# Reworking a Two-Helix Minibinder Against a *Thiomicrospira* DNA-Binding Protein

The target is a DNA-binding protein from *Thiomicrospira*.

Target sequence: MAKPPICKIDQALGKRIQLRRKELGCSAEKLSESIGVSQQQFSRYERGNSKLTASQLINIAHATDTPIGWFSLDIPPDKPFSLIAENNNQYQSFASRELFSRIEQVWPSLSIDQQRAVISVIDAFKLK

Starting binder: SRELLDRQVSILYAKSDELRRMRREAEAAAGGSAEAPPTPEMMRLMPEIMPELEMFLREAERQQ

Every structure and every binding outcome below is computed by a model; nothing here was measured in a laboratory.

## Helix 1, around R20 and R23

The first variant makes two changes in the binder's helix 1, R20H and R23M. Both remove a long, positively charged side chain: histidine is smaller and mostly neutral, methionine greasy and uncharged. What the arginines touch is unknown, because the model finds no reliable way to dock the starting design, which serves as the first template. R20H with R23M is predicted to have essentially no effect on binding, so the template stays. The new pair gives no trustworthy pose either, so contacts cannot explain the tie.

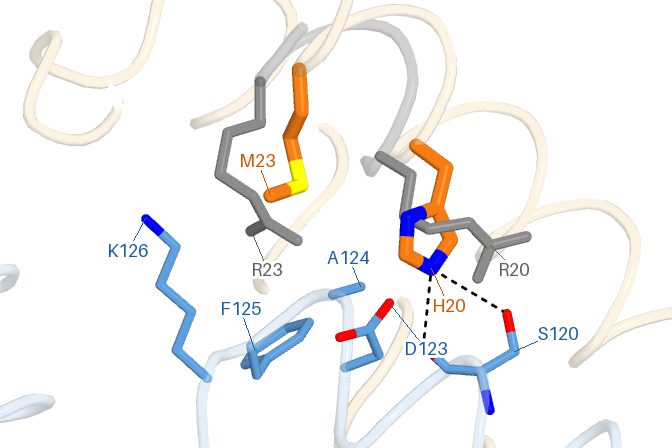
Close-up of R20H and R23M, with the old side chains gray, the new ones orange and target residues S120, D123, A124, F125 and K126 blue. Each close-up shows one of several predicted models, with close polar atoms joined by dashes; the text counts only contacts that most of the models share.

Consider S16V with R20I, again in helix 1. A small polar serine becomes a branched, greasy valine, and an arginine becomes an uncharged isoleucine. The old contacts are still undefined. Relative to the template, the predicted affinity of this binder for the target is lowered, and neither change is kept. With no dependable pose before or after, the model shows no contact to blame, and the two changes cannot be separated.

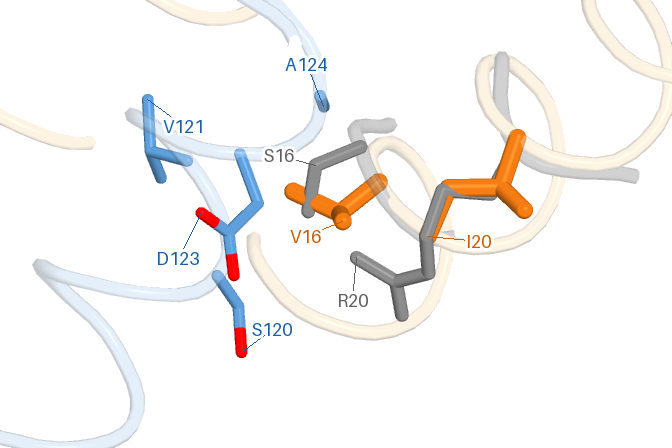
Close-up of S16V and R20I, with target residues S120, V121, D123 and A124 drawn.

## Across both helices

The next variant pairs L12N in helix 1 with E52I in helix 2. The changes run in opposite directions: one puts a polar side chain where a greasy one was, the other a greasy side chain where a negative charge was. The template still offers no contacts to consult. So here's the deal with the L12N, E52I variant: it is predicted to bind the target worse, and it is dropped. The new side chains have no reliable placement, so the cause stays open.

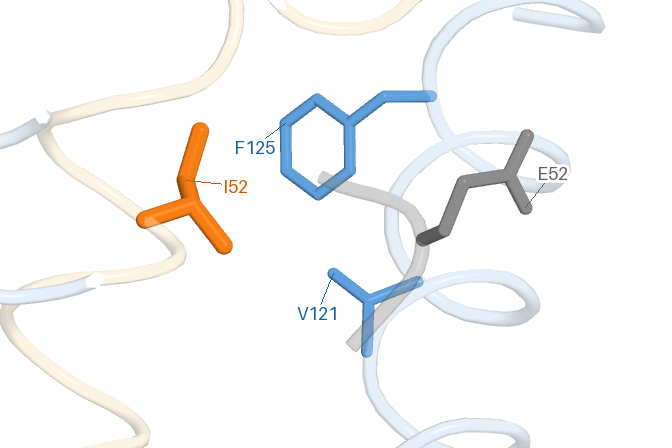
Close-up of E52I, with the old binder laid onto the new pose and target residues V121 and F125 drawn.

M43L and F56L both fall in helix 2. Each keeps a hydrophobic side chain but changes its shape; F56L also gives up an aromatic ring. Neither old residue has a defined partner on the target. Together, M43L and F56L are predicted to weaken binding, and the template is unchanged. Nothing in the modelled contacts says which of them matters.

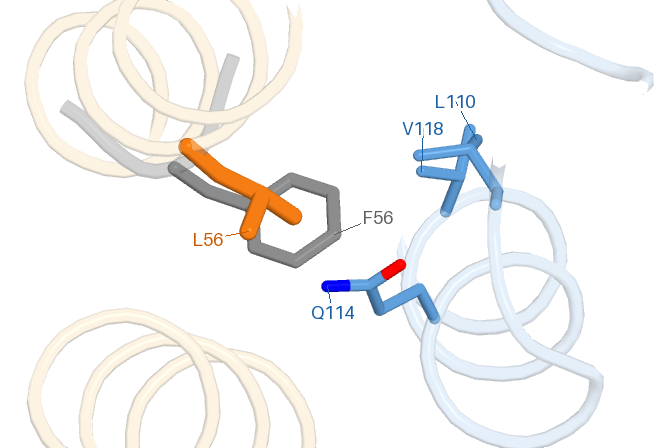
Close-up of F56L, with target residues L110, Q114 and V118 drawn.

Consider E54D with L57I, two gentle swaps in helix 2. Aspartate keeps glutamate's negative charge on a shorter side chain, and isoleucine is leucine with its branch moved. The partners of E54 and L57 are unresolved. Relative to the template, this binder's predicted affinity is neither raised nor lowered, so the changes are not carried forward. That would fit their mildness, though without a dependable pose this is only a guess.

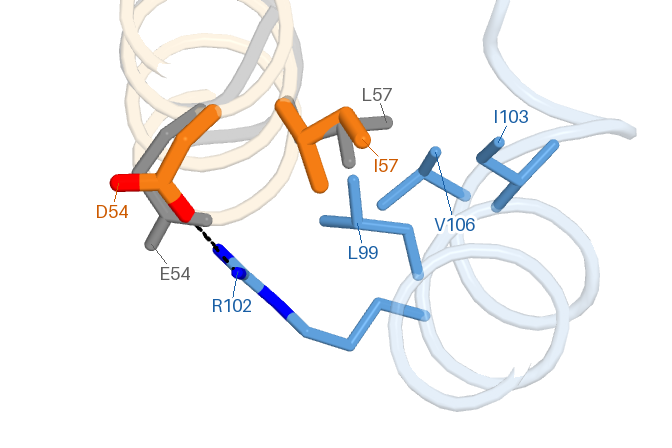
Close-up of L57I and E54D, with target residues L99, R102, I103 and V106 drawn.

Now L5I in helix 1 joins E52K in helix 2. The first is another subtle reshaping of a greasy side chain; the second reverses a charge, from negative to positive. Again, no old contacts are available. So here's the deal with the L5I, E52K variant: it is expected to bind the target worse, and the template stands. The charge reversal is the more drastic change, but no variant tests it alone and no reliable pose shows what it meets.

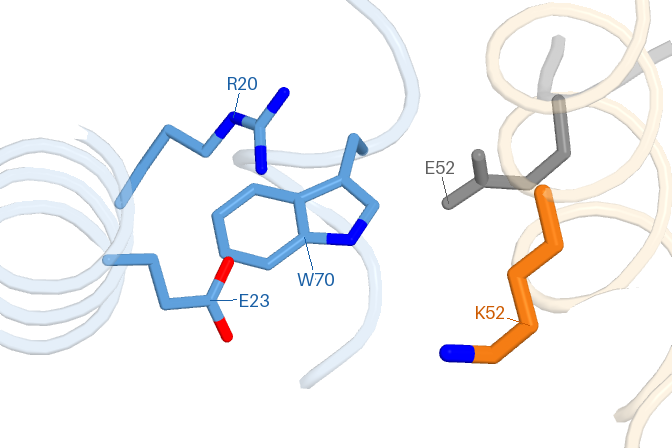
Close-up of E52K, with target residues R20, E23 and W70 drawn.

## R20 again, and the loop

Here R20Q stands alone. Glutamine gives up arginine's charge and some length but can still hydrogen-bond. In the template, R20's surroundings remain unresolved. R20Q is predicted to have no real effect on binding, and it is not adopted. Yet this time the side chain can be placed: Q20 hydrogen-bonds to the backbone of the target's S120 and rests against A124. A polar, uncharged side chain can evidently be accommodated here in the model, though those contacts bring no predicted gain.

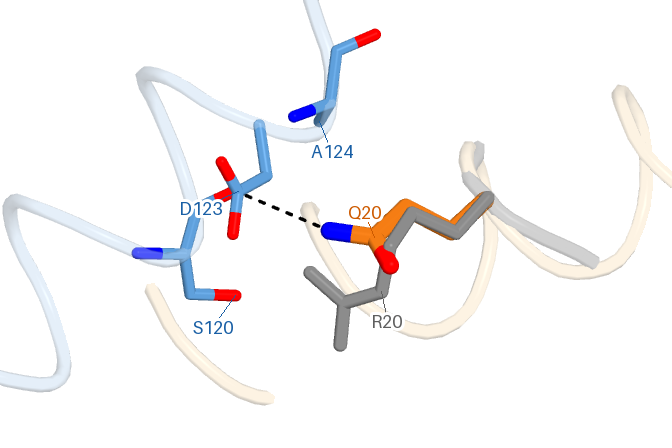
Close-up of R20Q, with target residues S120, D123 and A124 drawn.

Consider A34D, in the loop that joins the two helices. It adds a negative charge where there was only a small methyl group, and A34's own surroundings are undefined. Relative to the template, the predicted affinity is neither raised nor lowered, and alanine stays. D34 makes no lasting contact with the target, which probably explains why the added charge counts for so little.

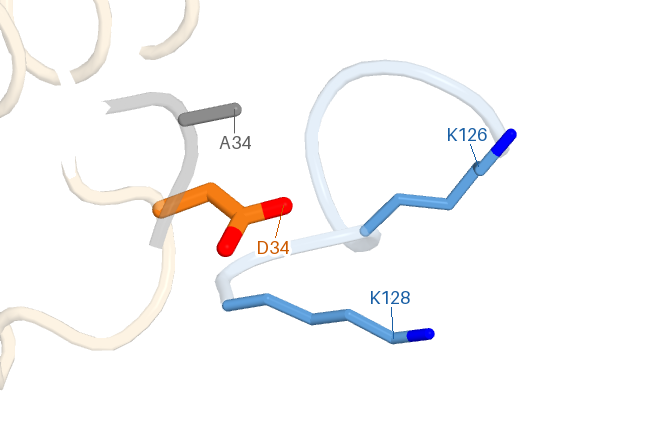
Close-up of A34D, with target residues K126 and K128 drawn.

## The middle of the helices

This variant changes I49W in helix 2 and Q64I at the binder's C-terminal end. Tryptophan is much bulkier than isoleucine, while Q64I trades a polar side chain for a greasy one. Neither old residue has a known contact. So here's the deal with the I49W, Q64I variant: the model has it binding the target worse, and both changes are left behind. Tryptophan's bulk might be hard to fit, but no dependable pose supports that, and Q64I is an equal suspect.

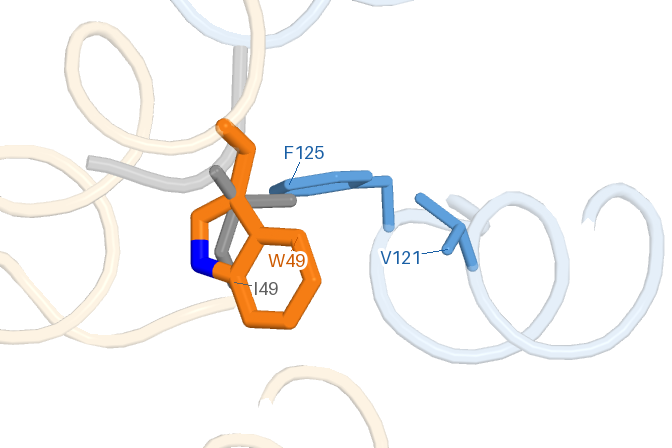
Close-up of I49W, with target residues V121 and F125 drawn.

Y13Q sits in helix 1 and P51F in helix 2. One replaces an aromatic ring with a polar amide; the other replaces a compact proline with a large aromatic side chain. The template still gives no reliable contacts for Y13 or P51. Together, Y13Q and P51F are predicted to improve binding greatly, and both are carried into a new template.

The interface can now be read. Q13 hydrogen-bonds to the target's S120, and F51 lies against P67, G69, W70 and L73. F51's broad, greasy ring plausibly suits that largely hydrophobic patch, but the changes arrive together, so their shares are unknown.

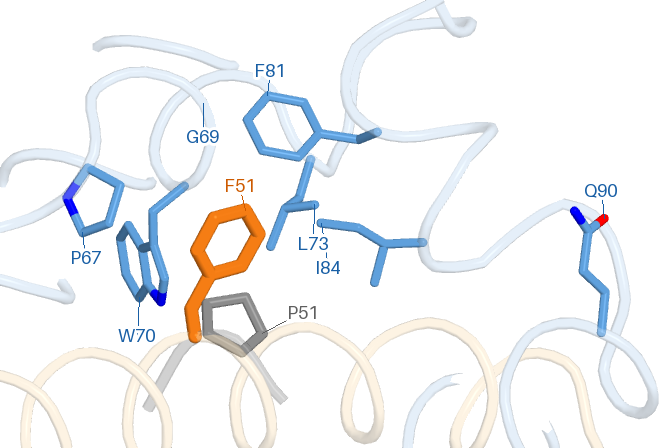
Close-up of P51F, with target residues P67, G69, W70, L73, F81, I84 and Q90 drawn.

## Charges at the ends of the helices

Consider E61D, near the end of helix 2. In the new template, E61 forms a salt bridge with the target's R102. Aspartate has the same charge on a side chain one carbon shorter. Relative to the template, the predicted affinity of this binder is lowered, and E61 stays. D61 loses the salt bridge and rests against V106 instead. The likely reason is reach: the charge is still there, but no longer close enough to R102. Small contacts made by R23, A60 and Q64 also shift.

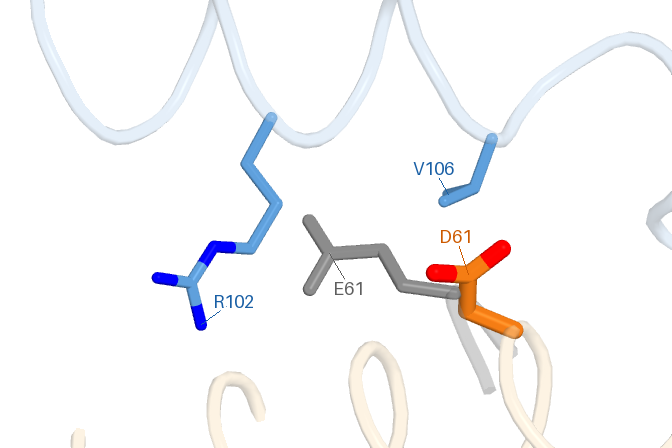
Close-up of E61D, with target residues R102 and V106 drawn.

The next variant combines R7K in helix 1 with E54Y in helix 2. R7 hydrogen-bonds to the backbone of the target's L24 and lies against that residue, while E54 forms a salt bridge with the target's R102. So here's the deal with the R7K, E54Y variant: it is predicted to bind the target worse, and the template is kept. K7 only grazes E23, L24 and G25, and Y54 only grazes R102. Tyrosine has no negative charge to pair with R102, a probable part of the loss, but the share due to R7K is unknown. A new salt bridge from the binder's R62 to the target's D65 does not make up for it.

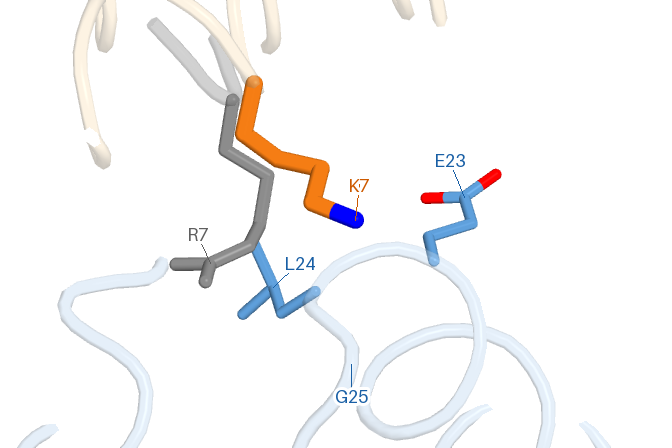
Close-up of R7K, with target residues E23, L24 and G25 drawn.

M46F and F56L are both in helix 2. M46 lies against the target's F125; F56 covers L110, Q114 and V118. One change adds an aromatic ring and the other removes one. M46F with F56L is predicted to leave binding about where it was, and neither is carried forward. F46 still meets F125, and L56 still covers the same three residues. These spots appear to ask for greasy surface more than for one exact shape.

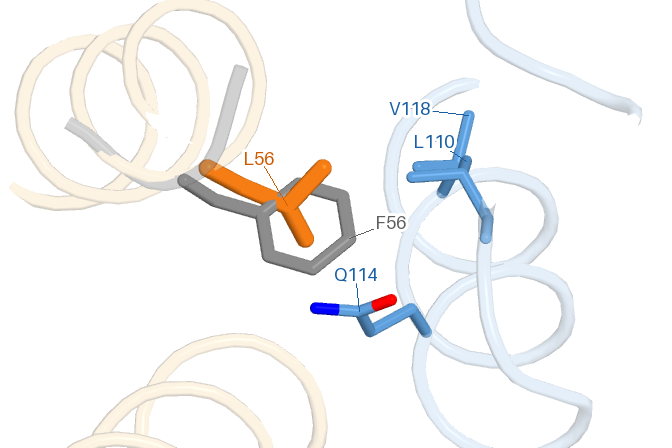
Close-up of F56L, with target residues L110, Q114 and V118 drawn.

## The outer face and tail of helix 2

Consider M43R with E52R. M43 only brushes the target's N88, while E52 forms a salt bridge with the target's R20. Both changes bring in a positive charge, and E52R gives up that salt bridge. Relative to the template, this binder's predicted affinity is raised by a large margin, and both arginines are carried forward.

R43 makes no lasting contact. R52 pairs with the target's E23 and lies against W70, although it also sits near the like charge of the target's R20. Trading one salt bridge for another plus contact with W70 may help, but M43R is not ruled out as a contributor. Nor is positive charge at 52 enough by itself to explain the gain, since E52K, paired with L5I on the starting design, is predicted to do worse.

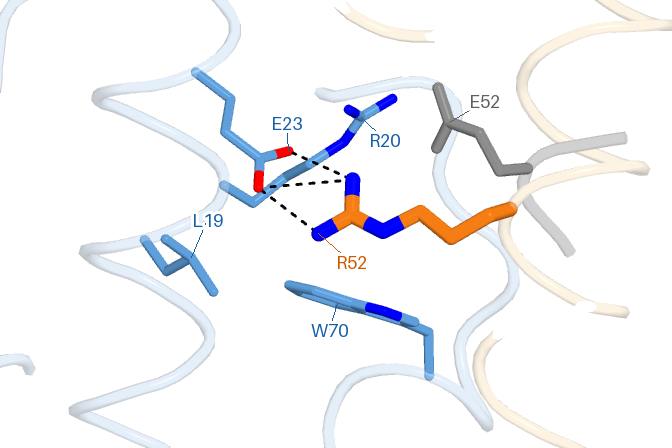
Close-up of E52R, with target residues L19, R20, E23 and W70 drawn.

A60V is a single change near the end of helix 2. A60 touches the target's V106 with its one methyl group, and valine offers a larger greasy surface. So here's the deal with the A60V variant: it is predicted to bind the target better, and V60 joins the template. V60 still meets V106 and now reaches L110 too. The extra hydrophobic contact is the likely reason, even though R7 and L53 each lose a contact elsewhere.

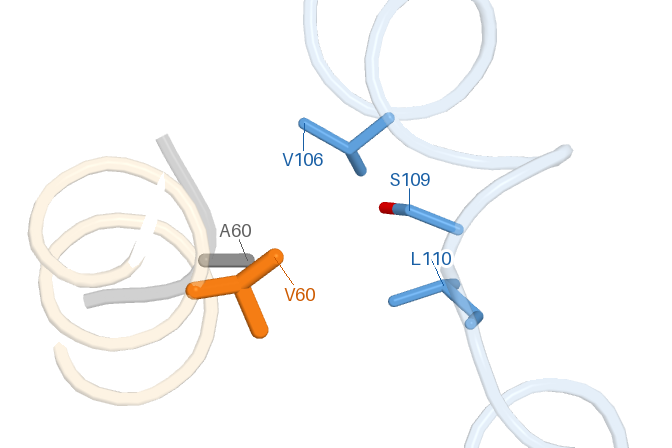
Close-up of A60V, with target residues V106, S109 and L110 drawn.

## R23 and E48

R23M in helix 1 returns, now with E48A in helix 2. R23 hydrogen-bonds to the backbone of the target's A124 and lies along K126, despite their like charges. E48 forms a salt bridge with the target's R16, hydrogen-bonds to W70 and rests against L73. R23M with E48A is predicted to weaken binding severely, and the template keeps R23 and E48. M23 only skims A124 and L127, and A48 only skims L73. Both replacements lack the polar groups behind the lost bonds, which probably explains much of the drop, though not how it divides. R23M had looked harmless alongside R20H, but that was on the starting design, with no reliable pose.

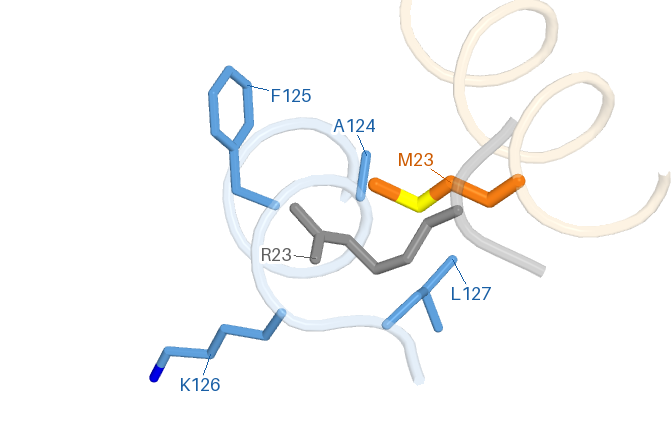
Close-up of R23M, with target residues A124, F125, K126 and L127 drawn.

The overall best design is therefore the template carrying Y13Q, P51F, M43R, E52R and A60V, predicted to be far better than the start.

Final binder: SRELLDRQVSILQAKSDELRRMRREAEAAAGGSAEAPPTPEMRRLMPEIMFRLEMFLREVERQQ

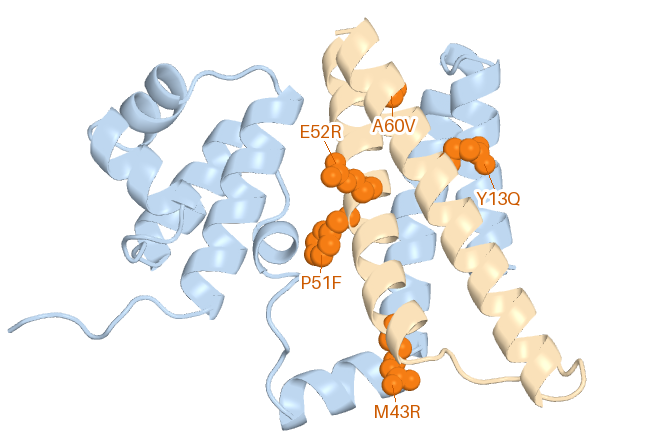
The whole final complex, with the target pale blue, the binder pale orange and the side chains that differ from the start shown as orange spheres.

## What this target wants from a binder

The predictions favor a greasy core on helix 2. F51 and M55 cover the target's P67 and W70, so large hydrophobic side chains suit these positions. V60 fills space beside V106 and L110, where alanine is predicted to do less. F56 covers L110, Q114 and V118, and M46 meets F125; leucine at 56 and phenylalanine at 46 together look tolerable.

Around that core, charges need opposite partners and enough reach. E54 and E61 both pair with the target's R102, and shortening E61 to aspartate is predicted to cost affinity. R58 and R62 answer D65, R52 answers E23, and E48 answers R16.

Helix 1 favors polar side chains near S120 and A124: Q13, R20 and R23 all hydrogen-bond there. Glutamine at 20 looks neutral on the starting design, while isoleucine there did worse alongside S16V.

The predictions advise against stripping R23 and E48 together, or replacing R7 and E54 together, though the blame within each pair is unsettled. The loop at A34 seems to matter little. Whether the final design truly binds remains unknown.